Researcher: The target is a DUF695 domain-containing protein from Planctomycetaceae.

Target sequence: MTEQPHEPEQEWLTATAMEDEYSVLFRLLPEIPQDISTADFPARVEIIWSYTSPNATGMPGPEDQQQMNQFEEQLVEIWLKTGLGHLTMLITGNQICEWQWYLRDAELALQVLNEALADAAPLPIEFHTEADPDWYAYSNFMEQVTA

Starting binder: SYGLGNFRWYDYDEDDDEGYIGGLRIFKREVYYLDVKGDSEETIARKVQKKVNEVIKRLKKEYPNHNFLVIVKLLDNGEAMIVILAMKRKPRIR

Backbone model:
């Protein structure tokens, strides 16, 4: 197992939200990377993947999970490893998986993604963006989670 | 919209300003610390689950339609910290 300098040193936090029998799984970047300035990644992006759960828990089945993992790995290759962005939250449950990224330039990052997916089958994703140069959406939530 | 083919762009409306930050809204936050020094993983899980069930049962009276996020962190001092959030995710595709 070969470690890469900008990924393997952080353990992600896992948290579960419950509403009766339904689960929503949170995977959270534990802190802002010390070698970055949040102002350099001002574009907050939500990528929302819709799936149909095969069971009452609301979690994705194995085939959807495999497709979502492959998509996430592709984003890591084209955005994280290239220095275009950072993944901060992954929220899975109730028919929806959401990746939250902070990007240097949303238009450039989307162009890179569109090129990477040019020959792929359509994915069930929606894409939302907003300016958040202080990473407030991330830090506000993490302050409440970590005490 | 930006050029990711068929991806859709959502505009915010006035309802988006009702306390949602990054698509999440926190309605209540409670923090508990349990002494678990020397306990096995099974004992810790049992203690945590008991506290969580107790707190959520009470909170459901005020927040009957909310999600309850539970975060457990084992501290170096032999305590388990439990954070419980009553929250909602912003409606998106449902």
């Amino acid at each position: 197992m070969t470690e890469q300098p900008h990924e393997p040193e952080q353990e992600w936090l896992t948290a579960t939200a419950m509403e009766d029998e339904y689960s929503v799984l949170f995977r959270l970047l534990p802190e802002i990377p010390q070698d970055i300035s949040t102002a350099d990644f001002p574009a907050r992006v939500e990528i929302i993947w819709s799936y149909t759960s095969p069971n009452a828990t609301g979690m994705p089945g194995p085939e959807d999970q495999q497709q979502m993992n492959q998509f996430e790995e592709q984003l890591v290759e084209i955005w994280l490893k290239t220095g275009l962005g950072h993944l901060t939250m992954l929220i899975t449950g109730n028919q929806i998986c959401e990746w939250q990224w902070y990007l240097r330039d949303a238009e450039l990052a989307l162009q890179v993604l569109n090129e990477a997916l040019a020959d792929a089958a359509p994915l069930p994703i929606e894409f939302h963006t907003e300016a958040d140069p202080d990473w407030y959406a991330y830090s506000n939530f993490m302050e409440q989670v970590t005490a | 919209s930006y050029g990711l083919g068929n991806f859709r762009w959502y505009d915010y409306d006035e309802d988006d300003d009702e306390g949602y930050i990054g698509g999440l809204r926190i309605f209540k936050r409670e923090v508990y610390y349990l002494d678990v020094k020397g306990d096995s993983e099974e004992t810790i899980a049992r203690k945590v689950q008991k506290k969580v069930n107790e707190v959520i049962k009470r909170l459901k009276k005020e927040y009957p339609n909310h999600n309850f996020l539970v975060i457990v962190k084992l501290l170096d001092n032999g305590e388990a910290m439990i954070v419980i959030l009553a929250m909602k995710r912003k409606p998106r595709i449902r």

Modeller: All structures and outcomes here are computed predictions, untested by experiment.

Researcher: With the starting binder as our template, does I to W at position 93 improve binding?

Modeller: No, it is predicted to be roughly neutral, so the template stays. This loop isoleucine only grazes target E126, and tryptophan finds no lasting partner, so little seems to be at stake.

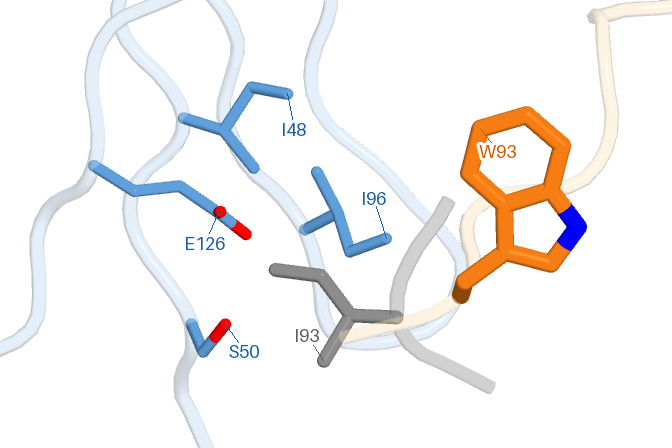
I to W at position 93, with the old side chain gray, the new one orange, and target I48, I96 and E126 blue. Throughout, dashed lines are the polar contacts of just the one model drawn; a bond that most other predictions lack is treated as absent in the text.

Researcher: Is I to V at position 21 tolerated without loss of affinity?

Modeller: Yes, predicted affinity is about unchanged. Both residues rest against target Y136 and A137 from a binder loop, so the smaller hydrophobic side chain apparently suffices. The template keeps isoleucine.

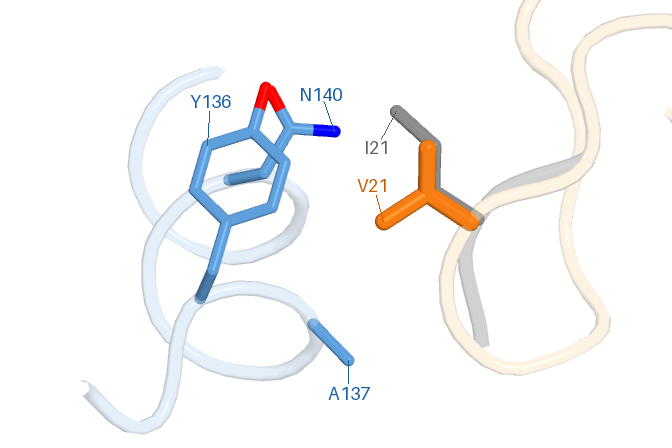
I to V at position 21, beside target Y136, A137 and N140.

Researcher: Up, down, or flat: binding after G to H at position 5 and V to F at position 83?

Modeller: Down, in the prediction. Binder loop position 5 loses its faint contact with target N114. On the binder's fourth strand, valine meets target V145, whereas phenylalanine reaches T146 and A147 instead. The ring may fit less well, but either mutation could be responsible.

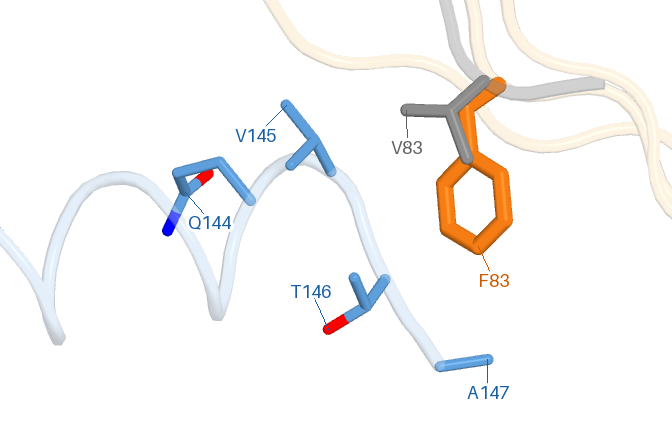
V to F at position 83, near target V145, T146 and A147.

Researcher: Does the binder bind better with G to Q at position 22 and I to H at position 71?

Modeller: No, it is predicted to be far worse, with no reliable placement on the target. In the template, the loop backbone at G22 hydrogen-bonds to target R44, and I71 on the third strand touches target V145. Glutamine might crowd the loop, or histidine might spoil a nonpolar contact.

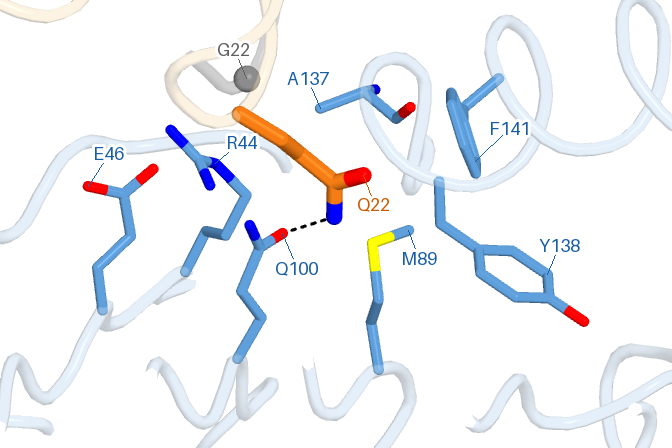
G to Q at position 22, among target R44, E46, Q100 and F141.

Researcher: Does L to P at position 24, with I to H at position 93, improve binding?

Modeller: No, predicted binding is much worse, and the bound arrangement becomes uncertain. Binder L24, on the second strand, lies against target F141. Proline lacks the backbone NH used in strand pairing, making it the likelier culprit given that position 93 accepts tryptophan, though neither mutation is isolated.

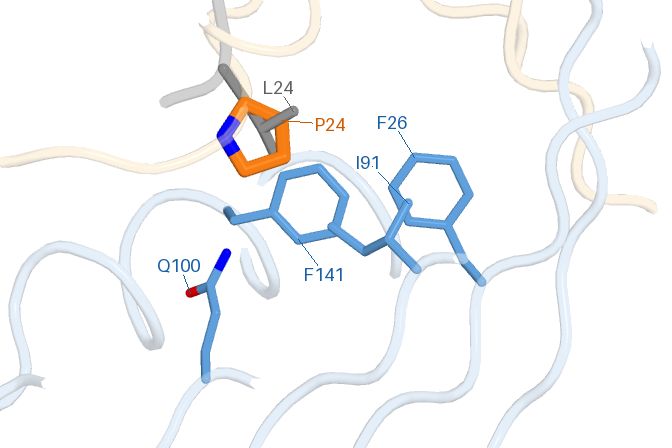
L to P at position 24, near target F26, I91 and F141.

Researcher: Are Y to V at position 2 and I to R at position 21 tolerated?

Modeller: No, predicted affinity falls steeply, and no convincing complex emerges. Binder Y2, in a loop, has no stable target contact, so suspicion falls on putting a charge where binder I21 meets target Y136 and A137.

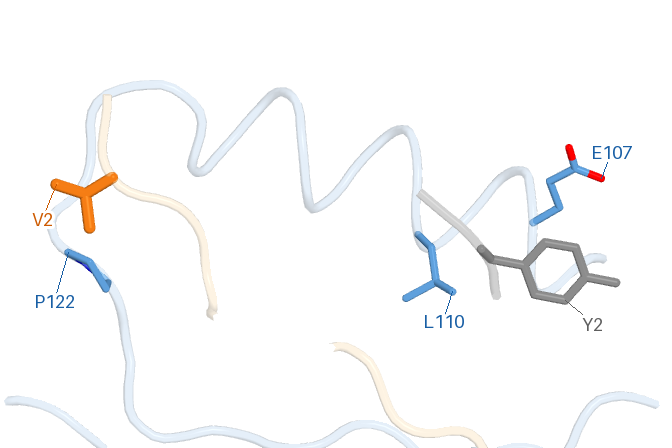
Y to V at position 2, overlaid on the template's pose near target E107, L110 and P122.

Researcher: Is binding up, down, or flat after W to V at position 9?

Modeller: Up, as modelled, and this variant becomes the template. On the first strand, tryptophan contacts target F127 and T129, while valine keeps only F127. However, new backbone hydrogen bonds join binder N6, R8 and Y12 to target N114, F127 and T129, respectively. A compact, strand-favoring residue may let the backbones pair more closely.

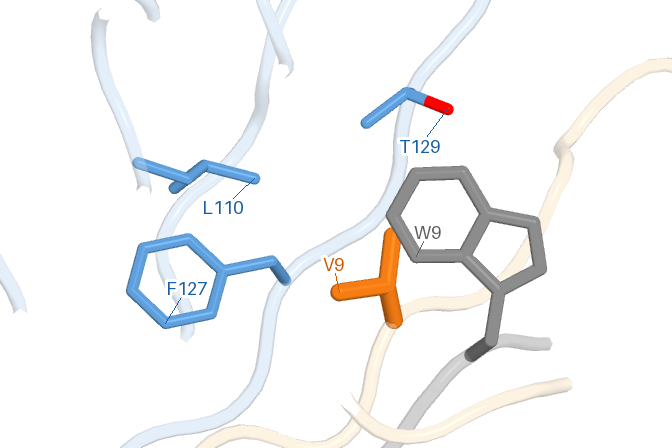
W to V at position 9, beside target L110, F127 and T129.

Researcher: Does this template bind better with I to R at position 21 alone?

Modeller: No, far worse in the prediction, with no dependable binding geometry. Arginine alone is enough to do the damage, probably because its long, charged side chain suits target Y136 and A137 less than isoleucine or valine does.

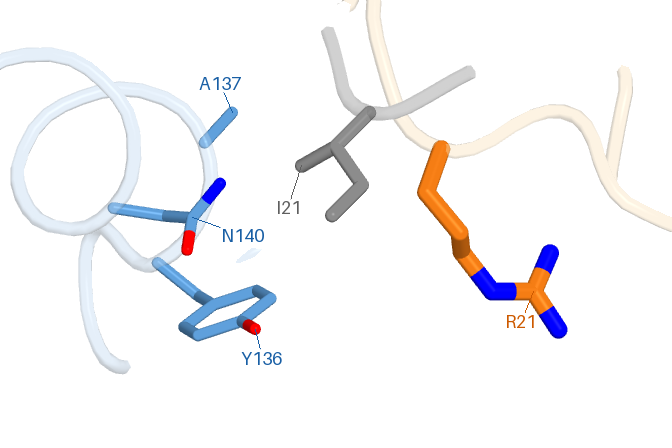
I to R at position 21, overlaid on the template's pose beside target Y136, A137 and N140.

Researcher: Does I to R at position 21 improve binding when paired with F to V at position 68?

Modeller: No, computed binding is again far worse. Arginine touches target Y136 but loses A137. Position 68, on the binder's third strand, loses its backbone hydrogen bond to target M18, and binder Y12 lets go of target E46 and H128. With arginine already harmful, valine's share is unclear.

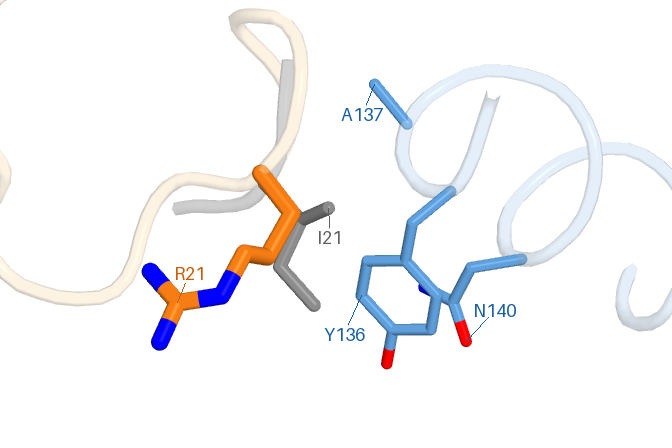
I to R at position 21, with target Y136, A137 and N140.

Researcher: Are R to M at position 29 and L to E at position 69 tolerated?

Modeller: No, expected affinity drops sharply, and the binder cannot be placed reliably. Binder R29, on the second strand, hydrogen-bonds to the backbone of target Q144, which methionine's side chain cannot mimic. Binder L69, on the third, sits in a hydrophobic patch including target A15, F26 and F141, where burying glutamate should be costly. Both could contribute.

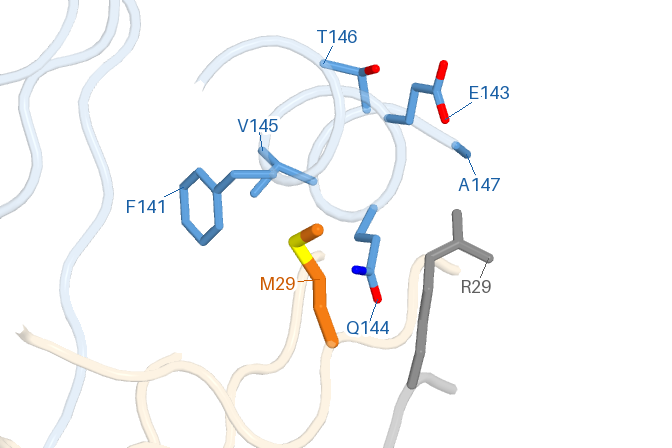
R to M at position 29, overlaid on the template's pose near target Q144 and A147.

Researcher: Up, down, or flat after F to Y at position 7 and D to E at position 11?

Modeller: Predicted binding goes up, and both mutations enter the template. In the loop, tyrosine keeps phenylalanine's contacts with target L117, I125 and F127, gives up L113 and N114, and settles against L123, hydrogen-bonding to its backbone. Binder position 11, on the first strand, merely brushes target T129 either way. The added hydroxyl is a plausible cause, though the mutations come together.

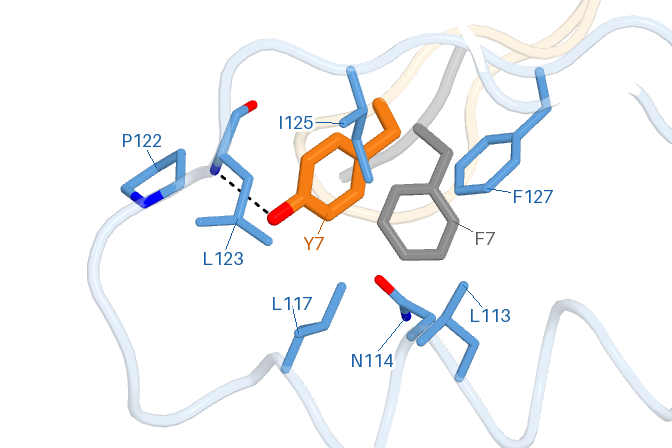
F to Y at position 7, among target L117, L123, I125 and F127.

Researcher: Is binding better with M to L at position 81 and R to H at position 92?

Modeller: No, it is predicted to be about the same, so the template stands. Leucine preserves the fourth strand's contact with target A147. Histidine, in the terminal loop, keeps target I96 but loses I48 and the salt bridges to E46 and E98. Those charge pairs may add little, perhaps because water competes for them.

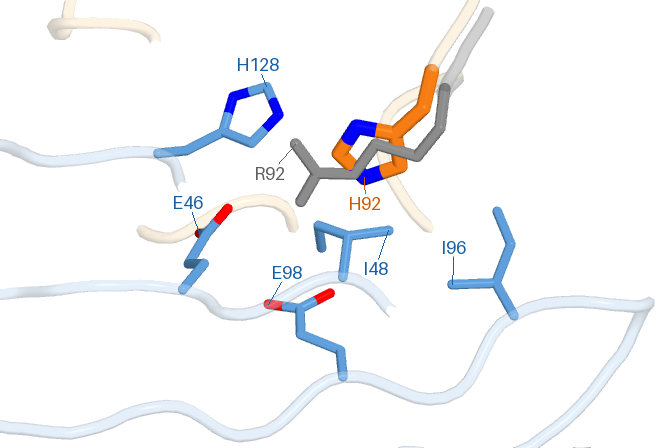
R to H at position 92, near target E46, I48, I96 and E98.

Researcher: Does V to W at position 9 improve binding in this template?

Modeller: No, it makes predicted binding worse. Tryptophan retains target L110 and F127 and adds V45, L103, A106 and T129. Nearby contacts shift, though: binder N6 and Y7 gain hydrogen bonds to target N114, while binder L4 leaves target L110 and N114, and binder N6 leaves target P122. The bulky ring may displace this loop, outweighing its extra contacts.

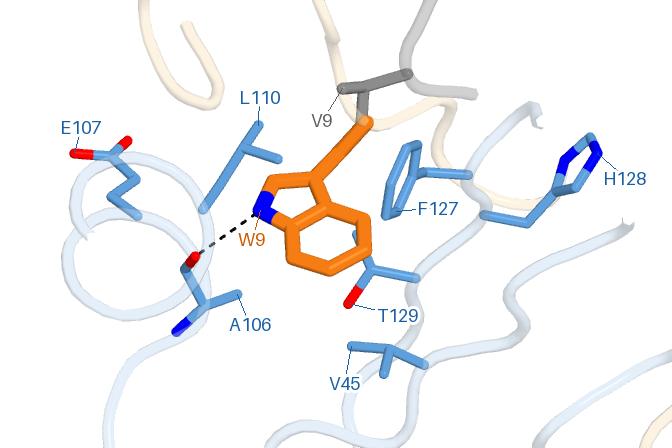
V to W at position 9, among target V45, A106, L110 and F127.

Researcher: Are N to P at position 6 and Y to D at position 12 tolerated?

Modeller: No, modelled affinity is lower. Both are loop positions. Proline loses asparagine's contact with target P122. Aspartate keeps the backbone hydrogen bond to target T129 but loses tyrosine's contact with target E130, whose charge may repel it. Their effects cannot be separated.

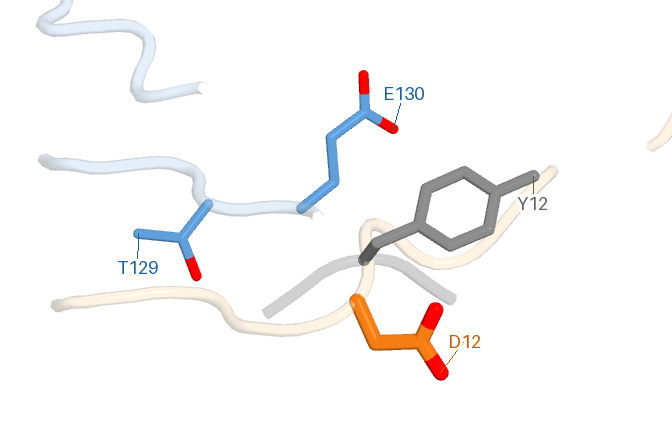
Y to D at position 12, beside target T129 and E130.

Researcher: Up, down, or flat: binding after Y to R at position 10?

Modeller: Down, by prediction. This first-strand residue still pairs with the backbone of target F127 and T129 and touches H128, but no longer lies against E126. Binder N6 and V9 also lose contacts. A new salt bridge from binder R8 to target E126 apparently cannot replace the ring's broad surface.

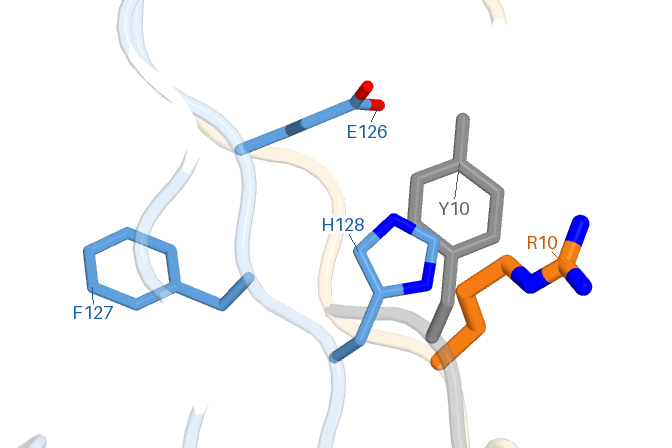
Y to R at position 10, beside target E126, F127 and H128.

Researcher: Does the binder bind better with I to Y at position 71 and M to Y at position 87?

Modeller: Yes, it is predicted to bind better, and both are kept. On the third strand, Y71 retains target V145 and adds L13, A15 and T146. On the fourth, Y87 retains target F26, trades F141 for A17 and E19, and hydrogen-bonds to E19. Binder Y2 also meets the target helix around L110, while some contacts elsewhere lapse. The rings may cover the surface more fully, but neither earns sole credit.

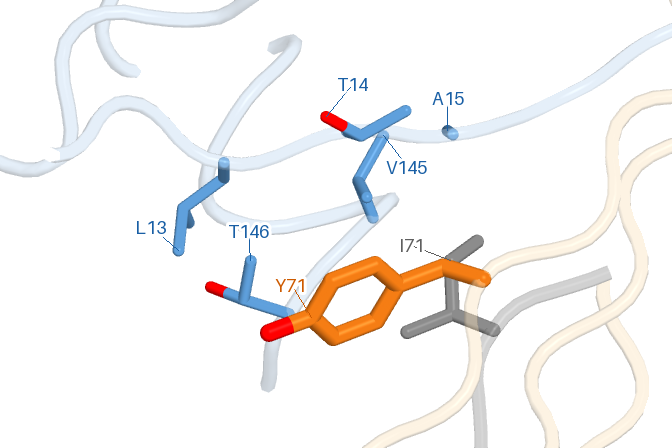
I to Y at position 71, among target L13, A15, V145 and T146.

Researcher: Which variant is best overall?

Modeller: That one, carrying Y7, V9, E11, Y71 and Y87. It ranks far above the start, with a confidently predicted interface.

Its sequence: SYGLGNYRVYEYDEDDDEGYIGGLRIFKREVYYLDVKGDSEETIARKVQKKVNEVIKRLKKEYPNHNFLVYVKLLDNGEAMIVILAYKRKPRIR

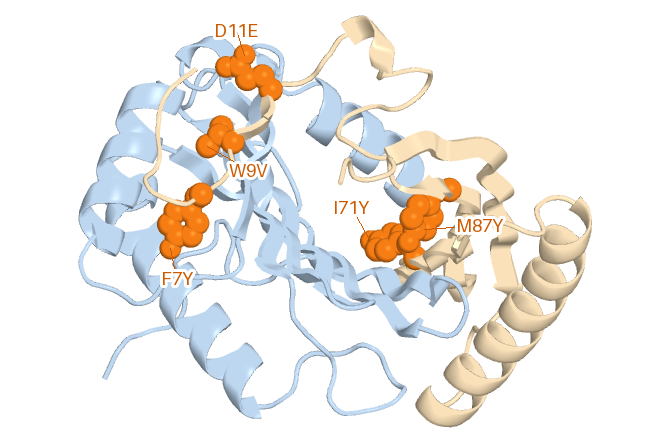
The whole final complex, with the target pale blue, the binder pale orange, and side chains differing from the start as orange spheres.

Researcher: What does this target want from a binder?

Modeller: The predictions favor backbone pairing supported by hydrophobic side chains. Binder positions 8, 10 and 12 pair with target F127 and T129, and binder positions 68 and 70 with target M18 and T16.

Around the first stretch, they favor compact valine at 9 and tyrosine at 10. Tyrosines at 7, 71 and 87 also appear in improved variants, offering broad rings and, at 7 and 87, hydrogen bonds. Position 21 suits isoleucine or valine against target Y136 and A137, while leucines at 24 and 69 cover target F141.

The clearest things to avoid are arginine at 21 or 10 and tryptophan at 9. Paired mutations also caution against glutamine at 22, proline at 24 and glutamate at 69. Extra contacts or salt bridges alone do not ensure better predicted binding.